Mutating an antibody Fv against a KTSC domain-containing protein

The starting design is an antibody Fv that sits on a KTSC domain-containing protein, with VH mainly against the target's strands and loops, and VL against a helix and the loop that follows it. All structures and binding effects here are model predictions, so experiments might show something different.

Target: MTATAPVIGMDEVHSSQIHSYGWDSATETLAIRFKDRATGAPTSLYHYSNFTESNFKALKEAESVGSHFYRHIKPFKERFPYACIEKMPAPVESE

Starting design: VH: QVQLVQSGAEVKKPGASVKVSCKASGYTFTFYYIHWVRQAPGQGLEWMGYIYPLAGSTKYNEKFRGKATMTSDTSASTAYMELSSLRSDDTAVYYCARSEDPDLSFDYWGQGTTVTVSS VL: DIVMTQSPSTLSASVGDRVTITCKASQDIYYNLAWYQQKPGKAPKLLISDAASLQSGVPSRFSGSGSGTEFTLTISSLQPDDFATYFCQQDLDDPYTFGQGTKLEIK

Co-folded model of the target and the binder:
């Protein structure tokens, strides 16, 4: 629980449930930023462990990132252990 | 220990409104969705909508848009649902329940609040 | 709206029986299916999430299976405490609809 989570670059996607996703090869960690289903704004950030390059290629090449996540990743909690990194994005400073 | 404790039973006349409360304890209130679920006498369960207190956002089952208004008071760890323009077919038990992303199953439920609408 | 249809509506069984309840979704919901138990006058209690993930504190005689559009709740050896109404619910897409319920009665 106290391990420092990697900072992972995120790419936005078109999905009703997922705002953006990213992957860190060194730690084999998938990052998923969920979205507020009412507003579309980004919300919680989760990290999924044991996420190999082969797993990420399948997700990246899927017709729907959201569908792939809910079909192949979310149900398999022992295979892809996970943690909530933050509940909301850090505020972005405006000019 | 997670608890959701709802306000007591209400008896109302048609045309009135009612506000049901759901007080949360044992967890960080703003981190979880609070859903409202209706069960008419002898009937099944019907999802009405949710509030996500951290974002301050709501989503309604379209059947209840305009009938139900969901709010929260984060300082009191309490969610509310107000039903307006009550009719006899609004007679039901109303439950609150919580969920957490990405799994929207309802792991804890309030005890229910019976609302009876009679002329 | 995703329609959830349970069968049977009522099931009579004896202590010790193996019982199964089915839930059918009107469209593919992948694994996004929960099962709840409700006793008279009480709130529903979550038994299973993600079609097969047993909740903490739920006896191991309960199990869930299925994916896509067809799901099953199984009680391997029925106990007196298990006589209740059972609901399935899809949690993929709002409105998060429930099945109509299955009442499990003592025979």
């Amino acid at each position: 629980m106290t391990a420092t989570a990697p900072v992972i670059g995120m790419d936005e996607v078109h999905s009703s449930q997922i705002h953006s996703y990213g992957w860190d090869s060194a730690t084999e960690t998938l990052a998923i930023r969920f979205k507020d289903r009412a507003t579309g704004a980004p919300t919680s950030l989760y990290h999924y462990s044991n996420f190999t390059e082969s797993n990420f290629k399948a997700l990246k090449e899927a017709e729907s990132v959201g569908s792939h996540f809910y079909r192949h990743i979310k149900p398999f909690k022992e295979r892809f252990p996970y943690a909530c990194i933050e509940k909301m994005p850090a505020p972005v400073e405006s000019e | 220990q997670v608890q959701l404790v709802q306000s007591g039973a209400e008896v109302k006349k048609p045309g009135a409104s009612v506000k049901v409360s759901c007080k949360a304890s044992g967890y960080t209130f703003t981190f979880y969705y609070i859903h409202w679920v209706r069960q008419a006498p002898g009937q099944g369960l019907e999802w009405m909508g949710y509030i996500y207190p951290l974002a301050g956002s709501t989503k309604y089952n379209e059947k209840f848009r305009g009938k139900a208004t969901m709010t929260s008071d984060t300082s009191a760890s309490t969610a509310y649902m107000e039903l307006s323009s009550l009719r006899s077919d609004d007679t039901a038990v109303y439950y609150c329940a919580r969920s957490e992303d990405p799994d929207l199953s309802f792991d804890y439920w309030g005890q229910g609040t019976t609302v009876t609408v009679s002329s | 709206d995703i329609v959830m249809t349970q069968s049977p509506s009522t099931l009579s069984a004896s202590v010790g029986d193996r019982v199964t309840i089915t839930c059918k979704a009107s469209q593919d919901i992948y694994y996004n299916l929960a099962w709840y138990q409700q006793k008279p006058g009480k709130a529903p209690k979550l038994l299973i999430s993600d079609a097969a993930s047993l909740q903490s504190g739920v006896p191991s005689r309960f199990s869930g299976s299925g994916s896509g559009t067809e799901f099953t709740l199984t009680i391997s050896s029925l106990q007196p405490d298990d006589f209740a109404t059972y609901f399935c619910q899809q949690d993929l897409d709002d409105p998060y609809t429930f099945g109509q319920g299955t009442k499990l009665e003592i025979k």

Numbering is sequential along each chain. Binder residues are marked VH or VL, and unmarked residues are the target's. In the middle of the site, VH Pro102 of CDR-H3 rests on Phe34, Tyr46 and Lys74. Around it, acidic binder side chains pair with Arg71, Lys74, Lys77 and Lys87. Each variant is made from, and compared with, the working design, meaning the best so far.

1. VL Asp50 forms salt bridges with Lys74 and Lys77, and VL Tyr96 hydrogen-bonds to Arg37. Suppose we change VL aspartate 50 to threonine and VL tyrosine 96 to phenylalanine. Would this become a poorer binder? No, it is predicted to be about as good, and the working design stays. The threonine lies against Pro75 and the phenylalanine against Arg37, which gains a salt bridge to VL Asp93. These gains may offset the lost polar bonds.

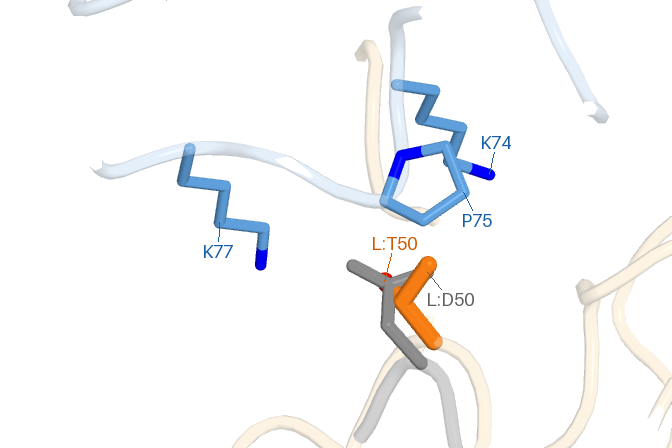
VL aspartate 50 to threonine beside Lys74, Pro75 and Lys77, with the old side chain gray, the new one orange and target residues blue. These views use one predicted model apiece and draw its polar contacts as dashes; some don't hold up in repeat predictions, and the text doesn't count them.

2. VH Tyr52 grazes Thr43 and Lys87, while VL Asp28 pairs with Arg71. If we changed VH tyrosine 52 to histidine and VL aspartate 28 to asparagine, would binding suffer? Yes, predicted binding suffers badly. No reliable pose emerges. Losing the salt bridge is a plausible cause, but either mutation could be responsible.

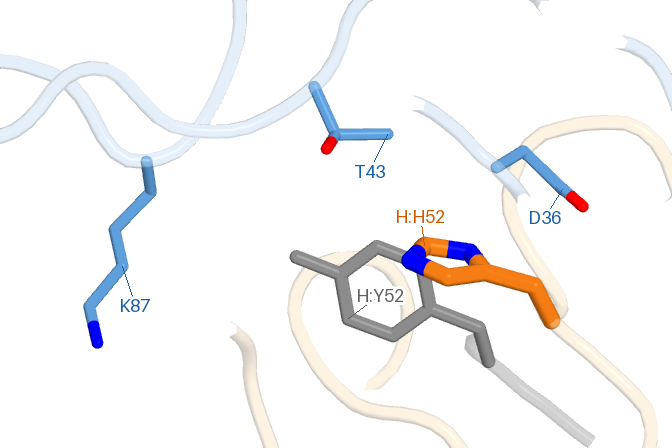
VH tyrosine 52 to histidine, with Asp36, Thr43 and Lys87.

3. VH Pro102 rests on Phe34, Tyr46 and Lys74, and VL Tyr30 lies along Ser67, Tyr70 and Arg71. Would VH proline 102 to glutamate with VL tyrosine 30 to arginine strengthen the grip? No, the modelled grip weakens greatly. The binder cannot be placed with confidence, though both mutations put charge where a ring supplied packing, which may be costly.

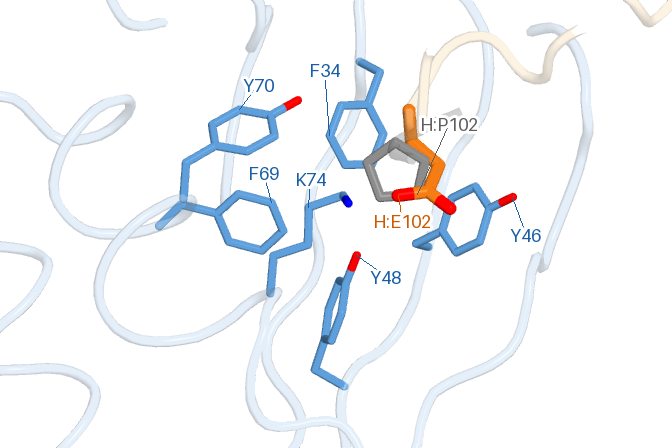
VH proline 102 to glutamate among Phe34, Tyr46, Tyr70 and Lys74.

4. VH Phe31 leans on Lys87. Does the VH phenylalanine 31 to lysine variant outperform the working design at binding? No, it is predicted to underperform by a wide margin. There is no trustworthy pose to inspect, but repulsion between the two lysines is a reasonable guess.

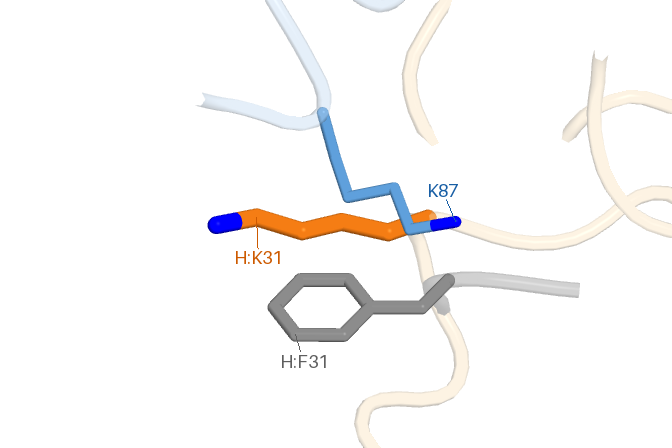
VH phenylalanine 31 to lysine beside Lys87.

5. Now take VL aspartate 28 to phenylalanine, which replaces the partner of Arg71. Would this variant bind more weakly than the working design, or more strongly? Much more weakly, the prediction says. Its pose is uncertain. Both variants that remove this aspartate fare badly, suggesting that its salt bridge matters.

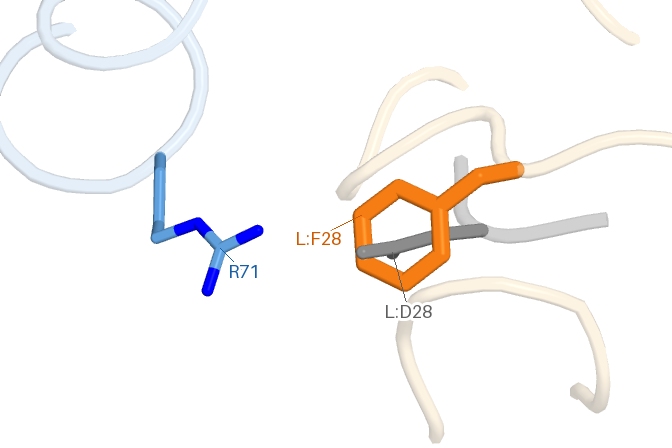
VL aspartate 28 to phenylalanine beside Arg71.

6. VH Asp101 hydrogen-bonds to Tyr46 through its backbone. Suppose we change VH aspartate 101 to asparagine. Would this become a poorer binder? Yes, a poorer one by prediction. The asparagine only skims Phe34, Ser44 and Tyr46. Although VH Asp103 gains contacts with Arg37 and Tyr70, VH Pro102 loses its packing, so this small mutation seems to unseat the loop.

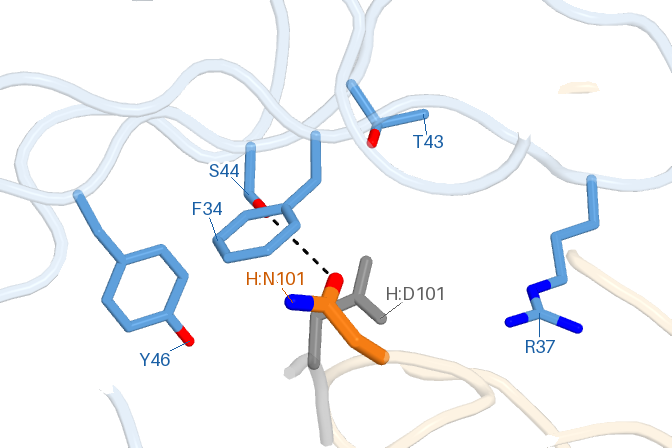
VH aspartate 101 to asparagine, with Phe34, Arg37, Ser44 and Tyr46.

7. VH Tyr50 lightly brushes Asp36, Arg37 and Ala38, and VH Asp101 has its bond to Tyr46. If we changed VH tyrosine 50 to lysine and VH aspartate 101 to alanine, would binding suffer? Yes, computed binding suffers severely. No dependable pose results. Alanine may disturb CDR-H3 as asparagine appears to, but the lysine could also contribute.

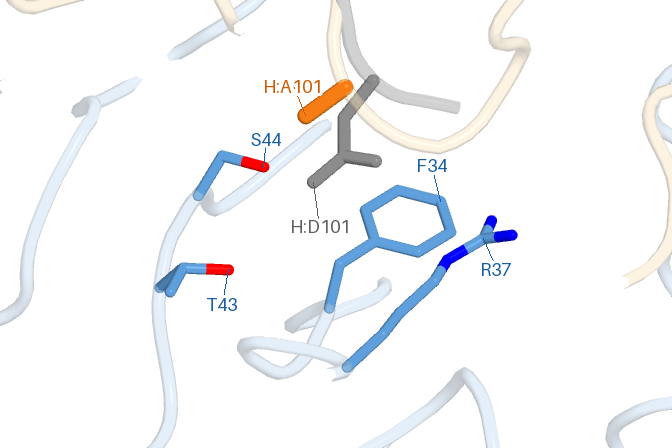
VH aspartate 101 to alanine, laid onto the earlier design's pose, with Phe34, Arg37, Thr43 and Ser44.

8. VH Tyr32 has no steady contact with the target, while VH Leu54 touches Lys87 and Met88. Would VH tyrosine 32 to valine with VH leucine 54 to tyrosine strengthen the grip? Yes, predicted binding strengthens, and both mutations enter the working design. The valine makes no steady contact either, but the new tyrosine sits on Met88, joined by VH Phe31. VH Tyr50 gains a hydrogen bond to Asp36, and VH Pro102 trades packing against Lys74 for Tyr82. Aromatic rings suit methionine, which may explain the gain, though neither mutation can be credited alone.

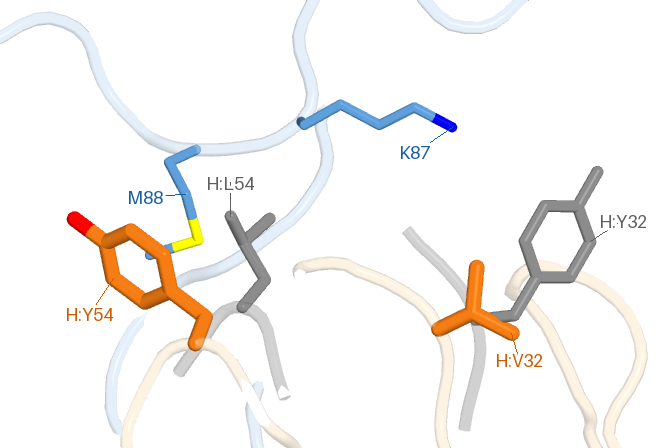
VH leucine 54 to tyrosine and VH tyrosine 32 to valine, with Lys87 and Met88.

9. VH Phe31 now covers both Lys87 and Met88. Does the VH phenylalanine 31 to tyrosine variant outperform the working design? No, they are predicted to bind alike, so phenylalanine stays. Tyrosine keeps the same partners, suggesting that the ring does the work and the hydroxyl adds little.

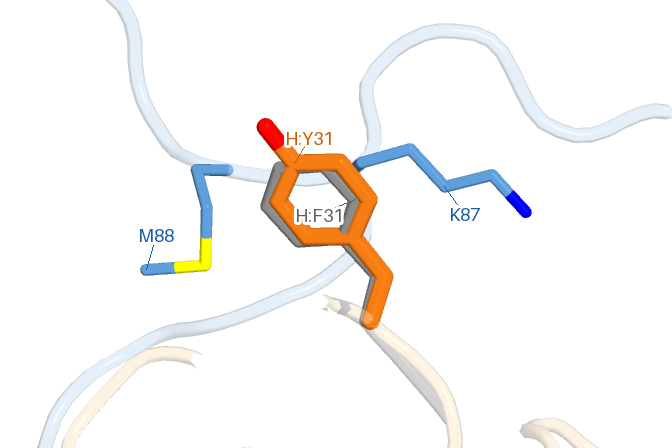
VH phenylalanine 31 to tyrosine beside Lys87 and Met88.

10. VL Asp50 still pairs with Lys74 and Lys77. Would the VL aspartate 50 to glutamate variant bind more weakly or more strongly? More strongly, as modelled, and it becomes the working design. Glutamate keeps both salt bridges and also packs against Lys74, probably thanks to its extra methylene. VH Asp103 loses a salt bridge to Lys74, but new hydrogen bonds join VH Asp101 to Gln17 and the VH Pro102 backbone to Lys74, and VL Leu92 meets Tyr70.

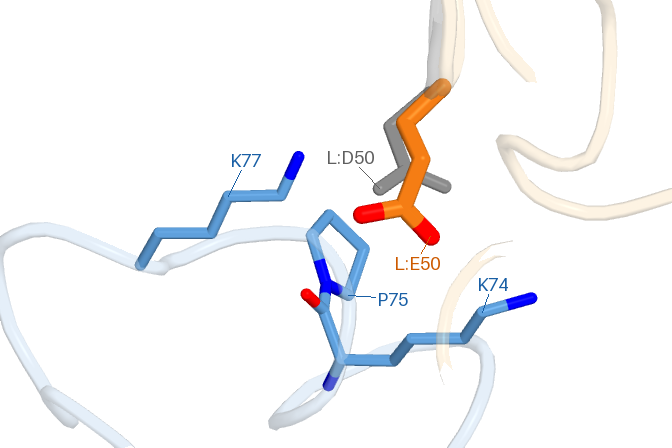
VL aspartate 50 to glutamate, with Lys74, Pro75 and Lys77.

11. VH Pro102 nestles among Phe34, Tyr46 and Tyr82, and VL Asn32 hydrogen-bonds to Lys74. Suppose we change VH proline 102 to arginine and VL asparagine 32 to phenylalanine. Would this become a poorer binder? Yes, a far poorer one is predicted. Arginine keeps the aromatic contacts but brings positive charge close to Lys74. Phenylalanine touches Gln17 and Tyr70 at the cost of the hydrogen bond, and VH Glu100 loses its salt bridge to Lys87. Repulsion and lost polar bonds may both count.

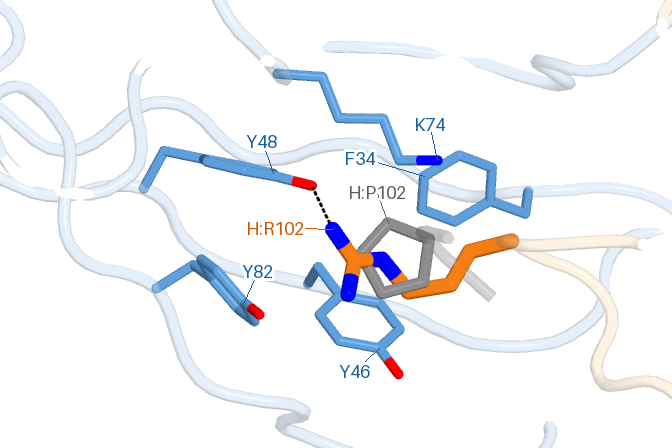
VH proline 102 to arginine among Phe34, Tyr46, Lys74 and Tyr82.

12. VH Phe31 lies on Lys87 and Met88, and VL Tyr30 on Ser67, Tyr70 and Arg71. If we changed VH phenylalanine 31 to threonine and VL tyrosine 30 to arginine, would binding suffer? Yes, it is expected to suffer. Threonine retains both partners, whereas arginine packs only against Ser67 and sits near the like charge of Arg71. That makes arginine the likelier cause, although this variant does not isolate it.

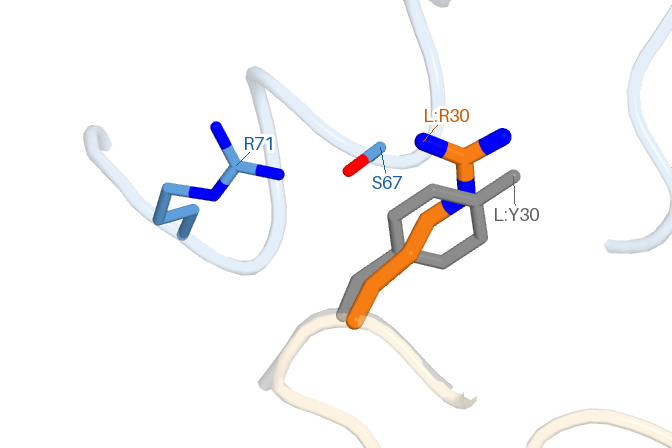
VL tyrosine 30 to arginine beside Ser67 and Arg71, with the old binder laid onto the new pose.

13. VH Thr58 just reaches Ala38, and VH Glu100 pairs with Lys87. Would VH threonine 58 to leucine with VH glutamate 100 to aspartate strengthen the grip? No, the computed grip weakens sharply. Yet leucine still grazes Ala38 and the salt bridge survives, while VH Asp101 loses its bond to Gln17 and gains packing against Tyr46. The contacts do not explain so large a drop.

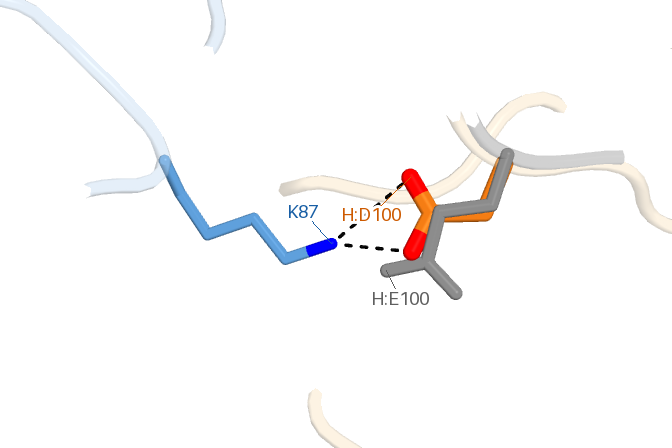
VH glutamate 100 to aspartate beside Lys87.

14. VL Tyr30 spans Ser67, Tyr70 and Arg71 on the helix. Does the VL tyrosine 30 to tryptophan variant outperform the working design? No, its predicted binding falls far short. Tryptophan touches the same residues, and the VL Leu92 backbone gains a bond to Gln17. However, that leucine leaves Tyr70, and the hydrogen bonds from VH Asp101 to Gln17 and VH Pro102 to Lys74 disappear. The larger ring may displace neighboring loops.

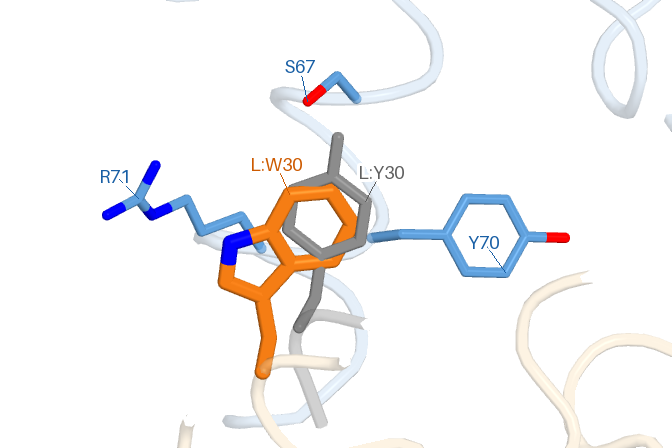
VL tyrosine 30 to tryptophan, with Ser67, Tyr70 and Arg71.

15. VL Leu92 rests against Tyr70, and its backbone hydrogen-bonds to Arg37. Would the VL leucine 92 to histidine variant bind more weakly or more strongly? Far more weakly, by prediction. Its backbone bonds to Gln17 as well as Arg37, but the Tyr70 packing is gone, and VH Asp101 switches from Gln17 to Thr43. The polar ring seems a poor substitute for a hydrophobic contact.

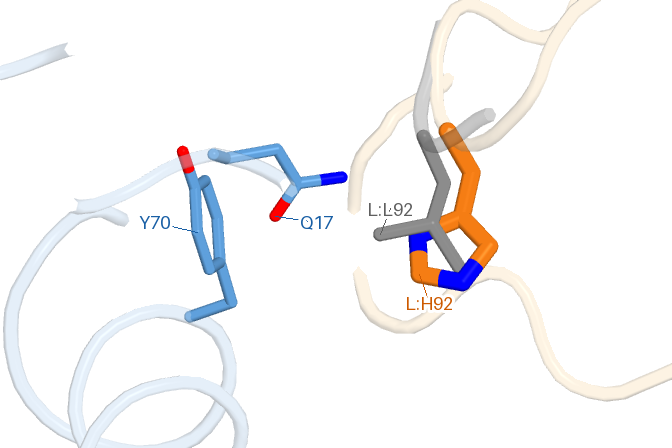
VL leucine 92 to histidine, with Gln17 and Tyr70.

16. VL Glu50 lies against Lys74 and forms salt bridges with it and Lys77. Suppose we change VL glutamate 50 to glutamine. Would this become a poorer binder? No, a better one is predicted, and glutamine enters the working design. Both salt bridges go, as does the bond from VH Tyr50 to Asp36, but glutamine packs against Lys74 and Pro75, and VH Leu104 reaches Gln17. Length and fit may matter more here than charge, and a neutral amide generally costs less to withdraw from water than a carboxylate.

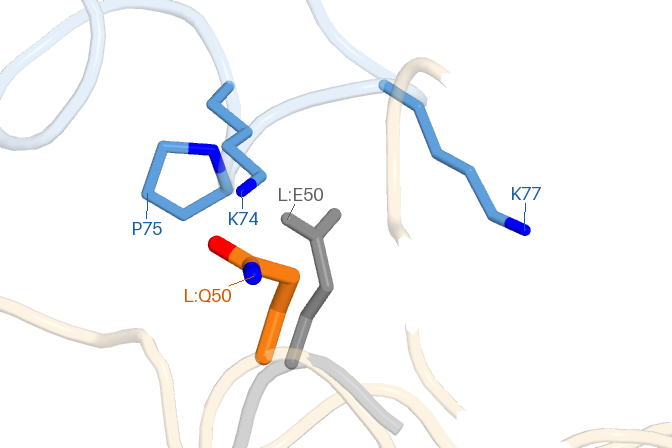
VL glutamate 50 to glutamine, with Lys74, Pro75 and Lys77.

17. In this new background, VL Leu92 still contacts Arg37 and Tyr70. If we changed VL leucine 92 to histidine now, would binding suffer? Yes, modelled binding again suffers heavily. Histidine merely brushes Ser16, Gln17 and Arg37, while VH Asp101 loses Gln17 and VL Asp28 loses its salt bridge to Arg71. The repeated result supports a role for leucine against Tyr70.

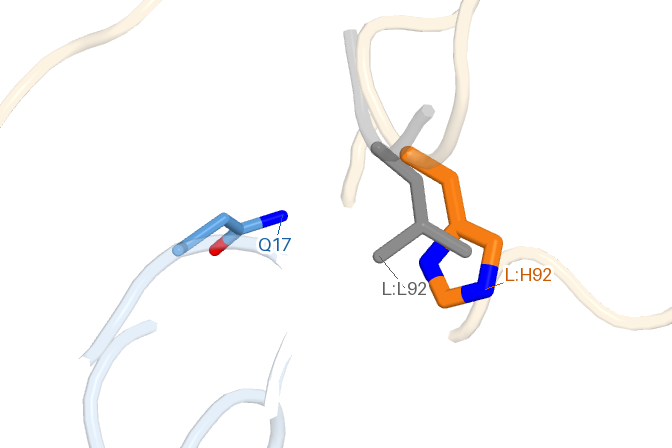
VL leucine 92 to histidine near Gln17, with the old binder laid onto the new pose.

18. VL Tyr30 now hydrogen-bonds to Ser67 while lying along Ser67, Tyr70 and Arg71. Would VL tyrosine 30 to tryptophan strengthen the grip this time? No, the predicted grip is much weaker. Tryptophan loses the hydrogen bond and the Tyr70 contact, and VH Asp101 again parts from Gln17. In either background, the bulkier ring appears to disturb the wider interface.

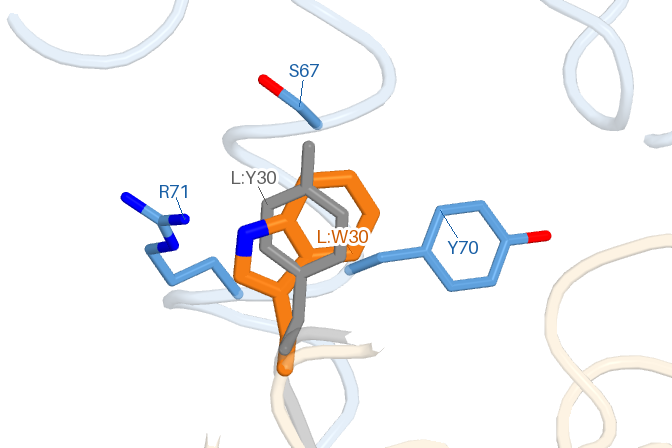
VL tyrosine 30 to tryptophan beside Ser67, Tyr70 and Arg71.

The best design overall is variant 16, which differs from the start by VH tyrosine 32 to valine, VH leucine 54 to tyrosine and VL aspartate 50 to glutamine. It is predicted to bind far better than the starting design, with a confidently modelled interface.

Final design: VH: QVQLVQSGAEVKKPGASVKVSCKASGYTFTFVYIHWVRQAPGQGLEWMGYIYPYAGSTKYNEKFRGKATMTSDTSASTAYMELSSLRSDDTAVYYCARSEDPDLSFDYWGQGTTVTVSS VL: DIVMTQSPSTLSASVGDRVTITCKASQDIYYNLAWYQQKPGKAPKLLISQAASLQSGVPSRFSGSGSGTEFTLTISSLQPDDFATYFCQQDLDDPYTFGQGTKLEIK

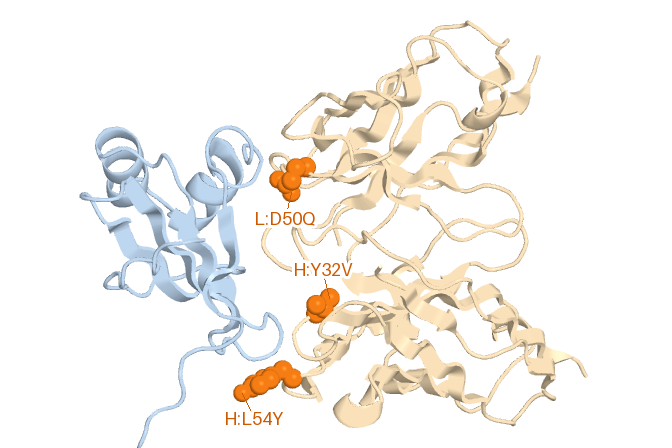
The whole final complex, with the target pale blue, the binder pale orange and side chains that differ from the start as orange spheres.

What, then, does this target want from a binder? At the center, the predictions favor VH Pro102 against Phe34, Tyr46 and Tyr82, with VH Asp101 bonded to Gln17 and Tyr46, and VH Glu100 paired with Lys87. Along the helix, they favor an acid at VL 28 for Arg71, tyrosine at VL 30, and leucine at VL 92 against Tyr70. Near Met88 they favor aromatic rings: phenylalanine or tyrosine at VH 31, and tyrosine at VH 54, tested only together with valine at VH 32. At VL 50, glutamine does best, despite the nearby lysines.

The predictions argue against placing positive charge near Arg71, Lys74 or Lys87, enlarging VL Tyr30 to tryptophan, or putting histidine at VL 92. They also counsel care with even conservative mutations in CDR-H3, where one small change can cost a neighbor its packing.